The target is a putative quinol monooxygenase from Clostridium.

Target sequence: MVTVVAKFTLKEGKNEEFKEVAKELVHKSRQDRGCIAYSLNHDINEENVLSFIEQWESKESIIEHQKTEHFRTLFAKLKKLQQDDDEIEINMYEVIKFN

Starting nanobody: QVQLVESGGGSVQPGGSLRLSCVVSGYTSGITEKGWFRQVPGKGLEWVSGIDTKTGDAYYADSVKGRFTISQDNAKNTVYLQMNSLKPEDTAMYYCAAWVGNYRRNRMSVYWGKGTQVTVSS

The two are predicted to dock like this:
């Protein structure tokens, strides 16, 4: 099981447009094979920072997700709303199970 | 800095063909996929096609599958889109694109050129 955190820092005044585009991405991504959870979250302390928090069955599921038409189109739209032209920070974590 | 320069756009009648080219330059070492987006009047930005730079695996949006063929010449850092059986709904500004990174690099982005216009009309 893999957790993904994808962080966007938005241009001033773009939060509502970002949320509208992201709504479609969240809904479609939840239908992708191997998606356990997919949500958009405000940073509590940074007004223009939003993050997707996702859980996937496997790394392969994430690769398949990123190849979908909806991911490719919608990610590009969201990238245009980011403050800088830099790469999106995407951190991936393998879940540690405690016994 | 990734730079992308498109060419080959123009006007054709329905059923016609065009071949788009894109030269990619600058900082290219992180590029994992090259491809095409289009800005369709009234519909906005759509992904069209992509090609994996290492494997050569090609991917297509459902709306163009069977009509468009993407290819690459890595020695020239060039990607091509052969567009056959063109329809009025293919009318758009076409942007060459480069995807950088993936889940293994903890980074991801996409970059575009300035675009080349394709118009399909009688």
């Amino acid at each position: 099981m893999v957790t993904v955190v994808a962080k966007f820092t938005l241009k001033e005044g773009k939060n509502e447009e970002f949320k509208e585009v992201a709504k479609e991405l969240v809904h479609k991504s939840r239908q992708d094979r191997g998606c356990i959870a997919y949500s958009l979250n405000h940073d509590i302390n940074e007004e223009n920072v939003l993050s997707f928090i996702e859980q996937w069955e496997s790394k392969e599921s994430i690769i398949e997700h990123q190849k979908t038409e909806h991911f490719r189109t919608l990610f590009a739209k969201l990238k245009k709303l980011q403050q800088d032209d830099d790469e999106i920070e995407i951190n991936m974590y393998e879940v540690i199970k405690f016994n | 800095q990734v730079q992308l320069v498109e060419s080959g756009g123009g006007s054709v009648q329905p059923g016609g063909s065009l071949r788009l080219s894109c030269v990619v330059s600058g900082y290219t070492s992180g590029i994992t996929e090259k491809g095409w987006f289009r800005q369709v009047p009234g519909k906005g930005l759509e992904w069209v096609s992509g090609i994996d730079t290492k494997t050569g695996d090609a991917y297509y949006a459902d709306s163009v599958k069977g009509r468009f063929t993407i290819s690459q010449d890595n020695a020239k850092n060039t990607v091509y889109l052969q567009m056959n059986s063109l329809k009025p709904e293919d009318t758009a500004m076409y942007y060459c694109a480069a995807w950088v990174g993936n889940y293994r690099r903890n980074r991801m982005s996409v970059y575009w050129g300035k675009g080349t216009q394709v118009t399909v009309s009688s």

All structures and binding effects here come from computation, not from measurement.

The first trial combines W99F, Y103W and N106G in the binder's CDR3. Trp99 rests on target Arg72 and Phe75, Tyr103 touches target Ile63 and Met92, and Asn106 forms a backbone hydrogen bond with target Ile90. The variant underperforms in silico. Gly106 keeps that bond, but neither new aromatic finds a steady partner, so lost packing is the likely cost.

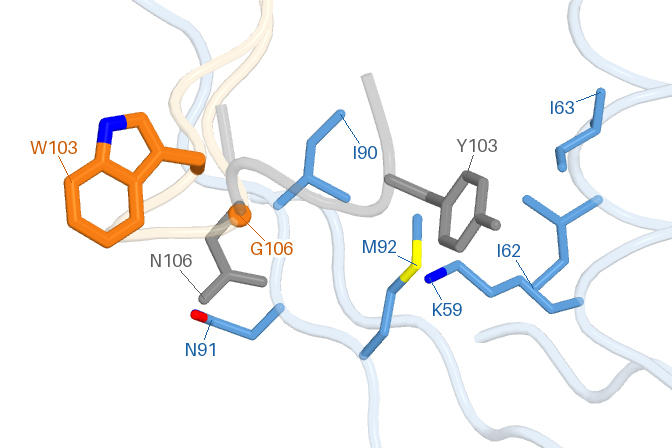
N106G and Y103W near target Ile63, Ile90 and Met92, with old side chains gray, new ones orange and target residues blue. Throughout, dashed lines are the polar contacts of just the one model drawn; the text counts only contacts that most of the models share.

Back on the starting design come K34I, Y103W and V110L. Lys34 has no stable contact, while Val110 sits against the target's helical Phe75, Ala76 and Lys79. The set is predicted to be neutral. Leu110 touches only Ala76 and Trp103 is disengaged, but a new salt bridge from binder Arg107 to target Glu87 may compensate.

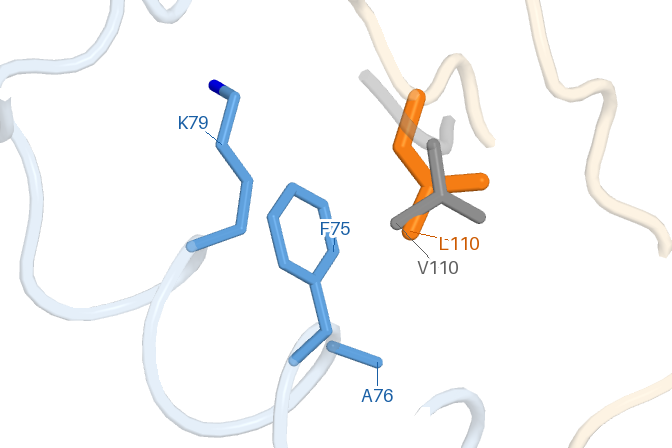
V110L beside target Phe75, Ala76 and Lys79.

Y103F and N106F revisit the residues facing target Ile63, Met92 and Ile90. The modelled interaction gets weaker. Phe106 retains the backbone bond and reaches Met92, apparently too little to make up for Phe103 losing contact.

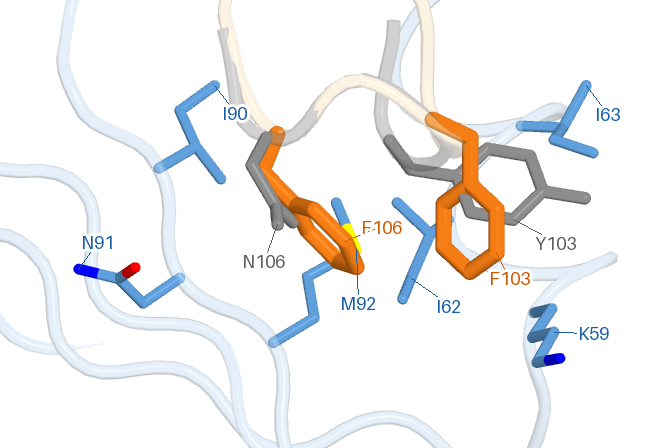
N106F and Y103F near target Ile63, Ile90 and Met92.

Next are Y59L, N106H and S109H. Tyr59 in CDR2 grazes target Lys67 and Arg72, and Ser109 hydrogen-bonds to target Lys79. This variant comes out far behind in the prediction. Both histidines find hydrogen bonds, but the backbone-to-backbone link to target Ile90, the Lys79 bond and some aromatic packing on Arg72 disappear, probably outweighing the gains.

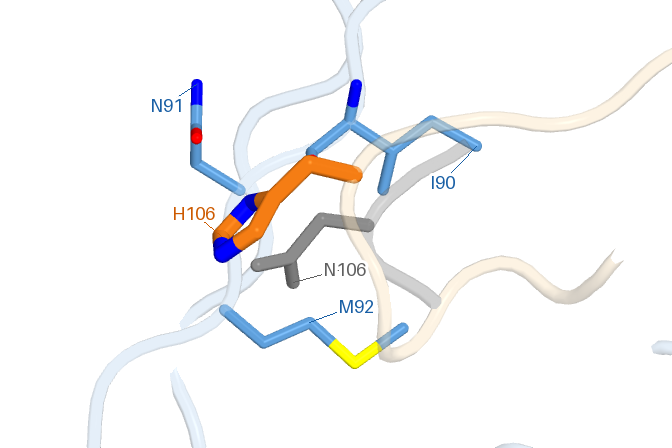
N106H beside target Ile90, Asn91 and Met92.

Y103F and N106L are then tried with M108A. Met108 nestles among target Gln66, Phe71, Phe75 and Ile90. The combination is predicted to be strongly deleterious. The backbone bonds survive, but Ala108 packs only against Ile90 and Phe103 is again disengaged. Emptying a largely hydrophobic pocket plausibly contributes.

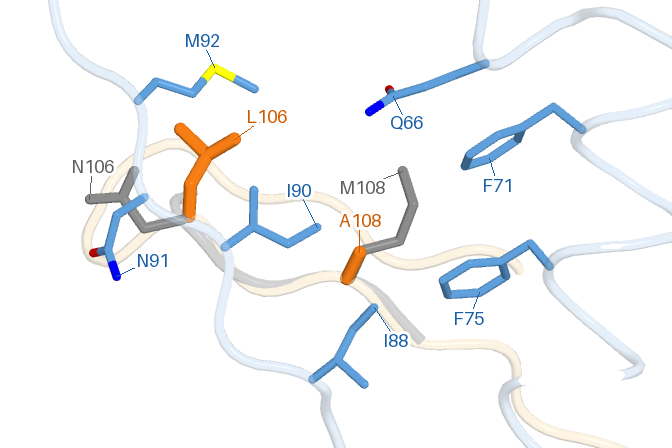
M108A and N106L with target Phe71, Phe75 and Ile90.

Y103H, N106Y and S109D replace residues touching target Met92, Ile90 and Lys79, respectively. The result underperforms the starting design in silico. Asp109 forms a salt bridge with Lys79 but lies near the target's negative Glu87. Backbone pairing with target Ile88 and Ile90 is also lost, so repulsion is only one possible cause.

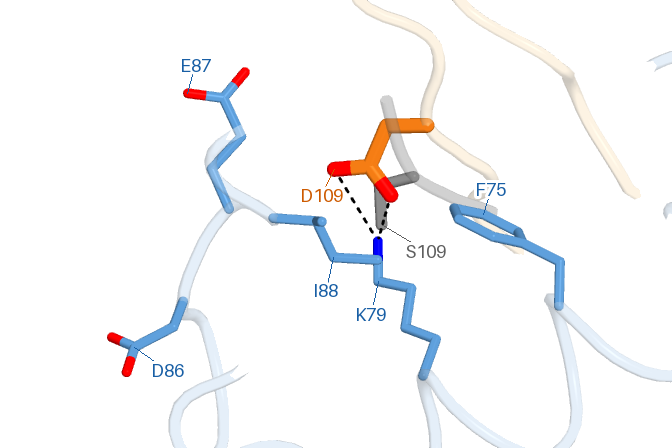
S109D near target Lys79 and Glu87.

The next trial makes A58T, G101V and Y103W. Of the old residues, only Tyr103 steadily touches the target, at Ile63 and Met92. The modelled interaction gets stronger, and this becomes the current lead. Trp103 now lies against Met92, binder Arg105 forms a salt bridge with target Glu87, and binder Asn106 hydrogen-bonds to target Asn91. Thr58 and Val101 make no lasting contacts, though they might influence loop shape.

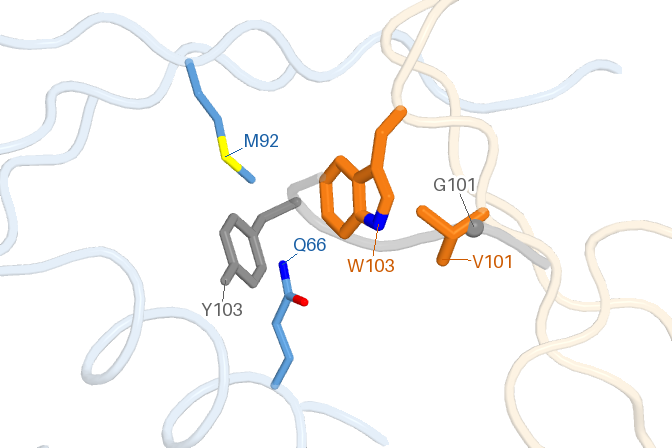
Y103W and G101V near target Gln66 and Met92, with the old binder laid onto the new pose.

On that lead, E33P, N106P and V110P replace a salt bridge to target Arg72, hydrogen bonds to target Ile90 and Asn91, and packing on target Phe75 and Ala76. The variant falls far behind in the prediction. It cannot be placed reliably on the target, so there are no contacts to read. Proline restricts the backbone and lacks an amide hydrogen, which could disrupt strand pairing.

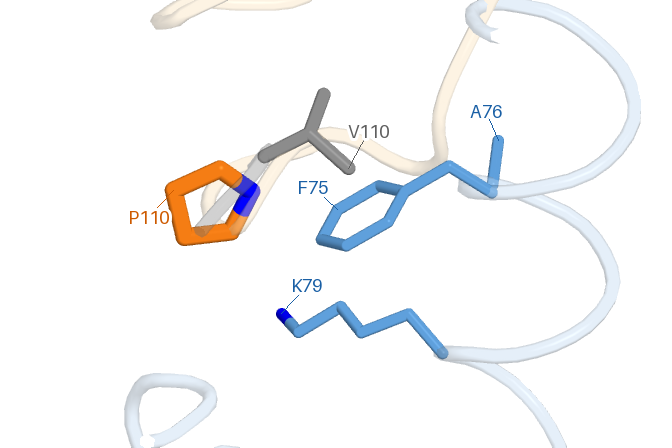
V110P near target Phe75, Ala76 and Lys79, with the variant laid onto the earlier design's pose.

S109G and V110H alter two residues that both hydrogen-bond to target Lys79. The pair outperforms the current lead in silico and is carried forward. Gly109 makes only glancing contact, while His110 packs against target Phe75 and Lys79 and pairs its backbone with target Asp86. Glycine's flexibility may help extend the pairing along the target's strand.

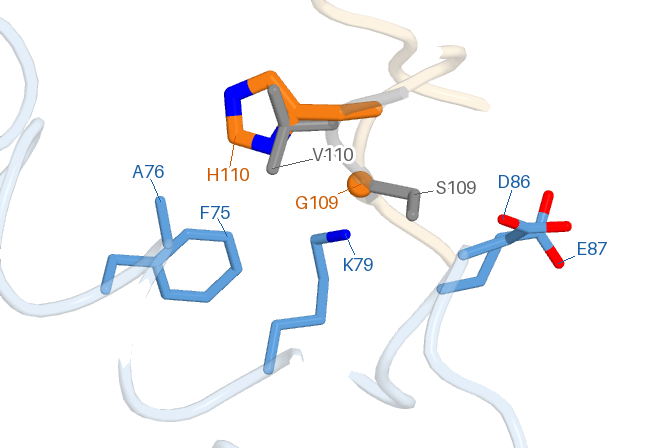
V110H and S109G with target Phe75, Lys79 and Asp86.

Now come W99N, R104E and H110L. Trp99 at this point covers target Phe71 and Phe75, Arg104 has no steady partner, and His110 holds the Asp86 bond. Together they are predicted to be deleterious. Asn99 leaves the aromatic patch, and Leu110 touches target Phe75 and Ala76 without the backbone bond. Either loss could matter.

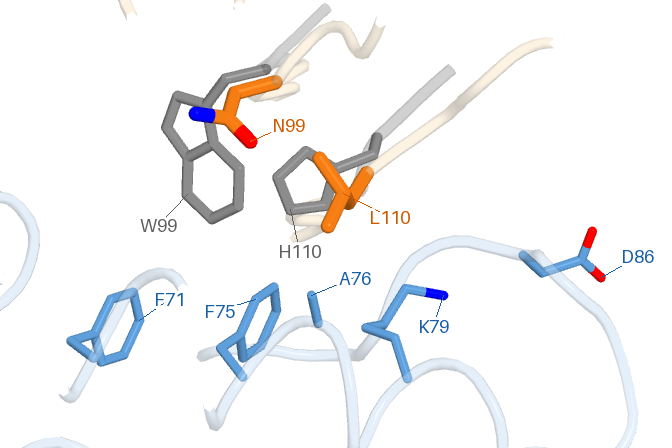
H110L and W99N near target Phe71, Phe75 and Asp86.

Y59P, N106W and M108F follow. Tyr59 leans on target Lys67 and Arg72, Asn106 bonds to target Ile90 and Asn91, and Met108 contacts target Phe75, Ile88 and Ile90. The modelled interaction gets much weaker. Pro59 loses Lys67, Trp106 trades Asn91 for target Met92, and Phe108 packs only on Ile90. A rigid ring may fit this pocket less well than flexible methionine.

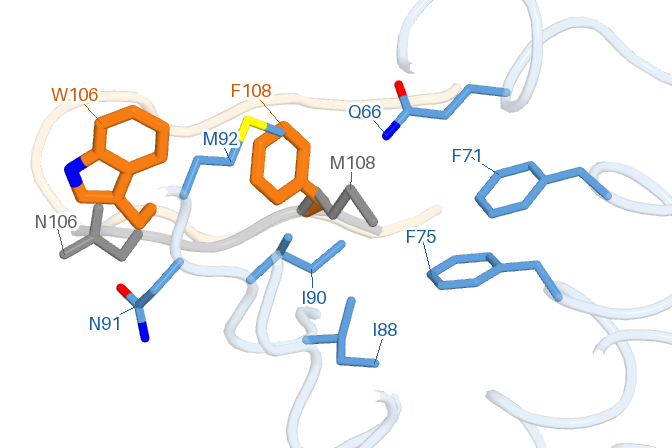
M108F and N106W with target Phe75, Ile88, Ile90 and Met92.

N102D, R104E and H110L change two residues without stable contacts, plus the histidine on target Phe75 and Lys79. This design comes out behind in the prediction. Leu110 packs on target Phe75 and Ala76 and this time keeps the Asp86 bond, so the contacts offer no clear explanation.

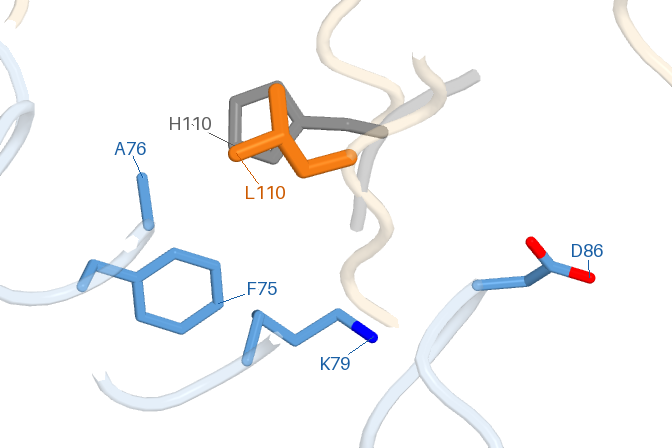
H110L beside target Phe75, Ala76, Lys79 and Asp86.

Y59Q and R105Y replace the ring on target Lys67 and Arg72 and the arginine paired with target Glu87. In silico, the variant underperforms. Gln59 hydrogen-bonds to Arg72, while Tyr105 finds no partner. A new salt bridge from binder Arg107 to target Asp84 seemingly cannot cover the lost packing and charge pair.

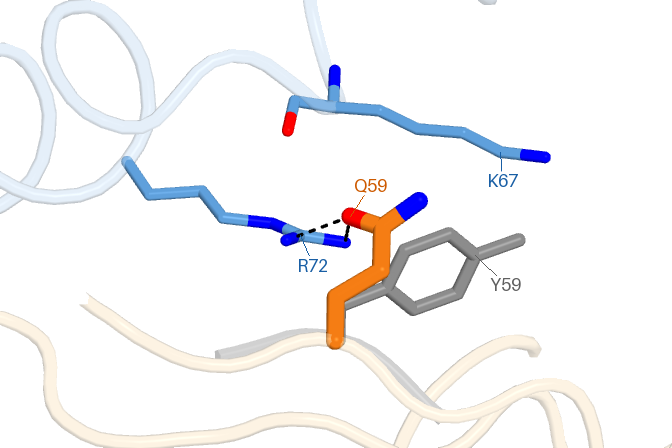
Y59Q beside target Lys67 and Arg72.

E33L, N106Q and H110Y act on residues bonded to target Arg72, Ile90 and Asp86, respectively. The predicted effect is strongly deleterious. Leu33 touches Arg72 but cannot pair with its charge, Gln106 shifts to target Met92, and Tyr110 retains only target Phe75. Losing the salt bridge and backbone pairing together is a likely cause, and binder Leu45 and Trp47 lose helix contacts too.

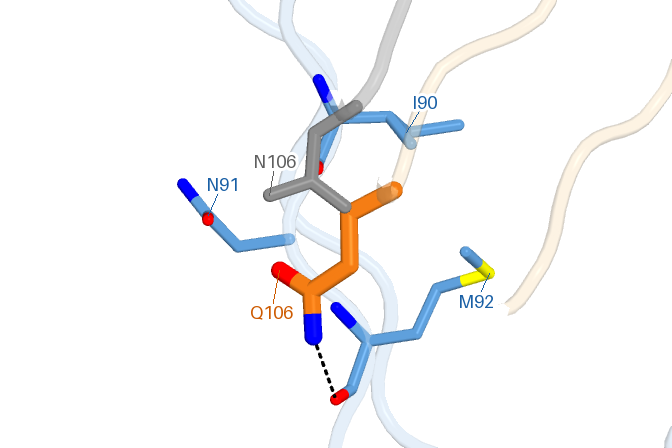
N106Q near target Ile90, Asn91 and Met92.

Another trial combines T53A, W99L and H110L. Thr53 has no steady contact, while Trp99 and His110 share target Phe75. The modelled interaction weakens. Leu110 preserves the histidine's contacts, but Leu99 merely brushes Phe75 and misses target Phe71, suggesting that this patch prefers an aromatic partner.

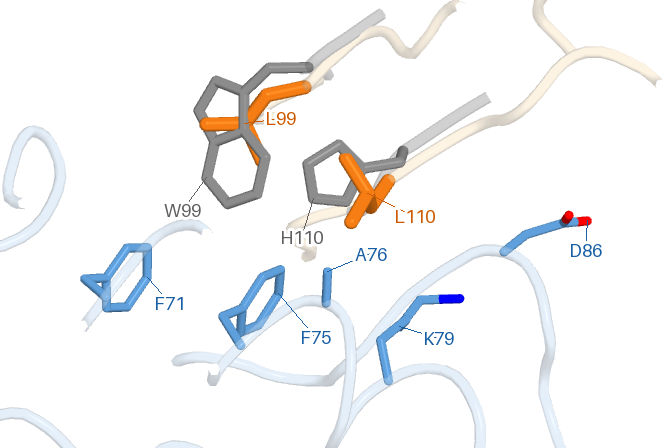
H110L and W99L with target Phe71, Phe75 and Lys79.

W99F, N102D and N106G change the ring on target Phe71 and Phe75, a noncontacting asparagine, and the asparagine bonded to target Ile90 and Asn91. The variant comes out ahead of the current lead in the prediction and replaces it. Phe99 keeps both aromatic contacts, and Gly106 keeps the Ile90 bond. Binder Trp103 spreads onto Ile90 and Asn91, perhaps using space that glycine frees, and binder Met108 regains Phe71. W99F and N106G were also in the first trial's losing set, so their effect appears to depend on the surrounding sequence.

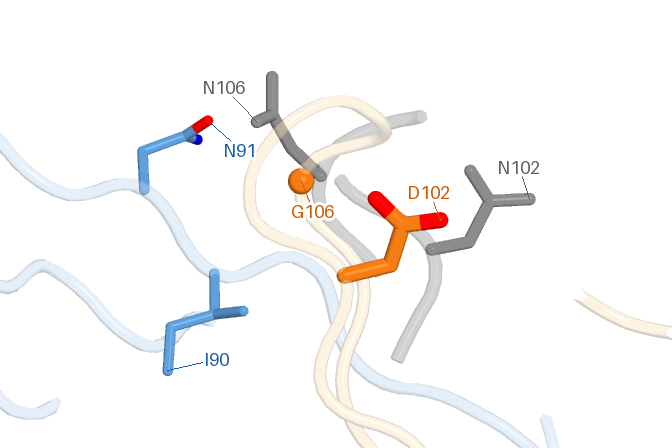
N106G and N102D near target Ile90 and Asn91.

That design is the best overall and far outperforms the start in silico. It carries A58T, W99F, G101V, N102D, Y103W, N106G, S109G and V110H.

Final sequence: QVQLVESGGGSVQPGGSLRLSCVVSGYTSGITEKGWFRQVPGKGLEWVSGIDTKTGDTYYADSVKGRFTISQDNAKNTVYLQMNSLKPEDTAMYYCAAFVVDWRRGRMGHYWGKGTQVTVSS

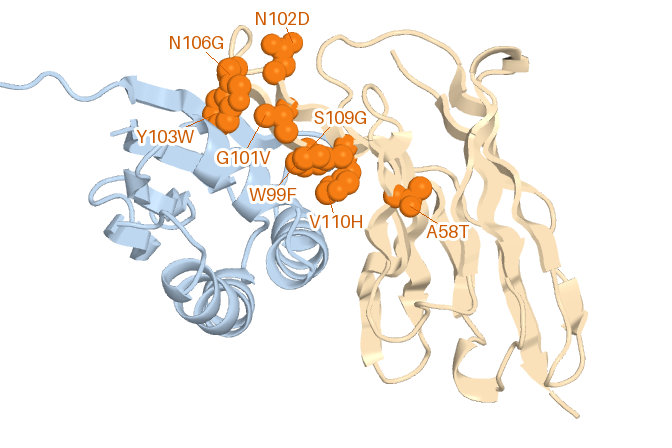
The final complex, with the target pale blue, the binder pale orange and side chains that differ from the start as orange spheres.

The predictions favor a CDR3 that runs along the target's strand, with the backbones of binder positions 106, 108 and 110 bonded to target Ile90, Ile88 and Asp86. The preferred side chains are an aromatic at 99 against target Phe71 and Phe75, a flexible methionine at 108 in the adjoining hydrophobic pocket, and tryptophan at 103 over target Met92. Glycines at 106 and 109 and histidine at 110 suit this arrangement. Around that core, the favored design pairs binder Glu33 with target Arg72 and binder Arg105 with target Glu87, while the binder's Phe37, Leu45, Trp47, Tyr59 and Trp112 cover the target's helical surface.

The predictions disfavor sets that put proline at interface positions, alanine or phenylalanine at 108, a nonaromatic residue at 99 or a larger residue at 106, or that remove either salt bridge. Because the mutations always came in groups, these preferences are inferred from combinations, and none is established for a single mutation.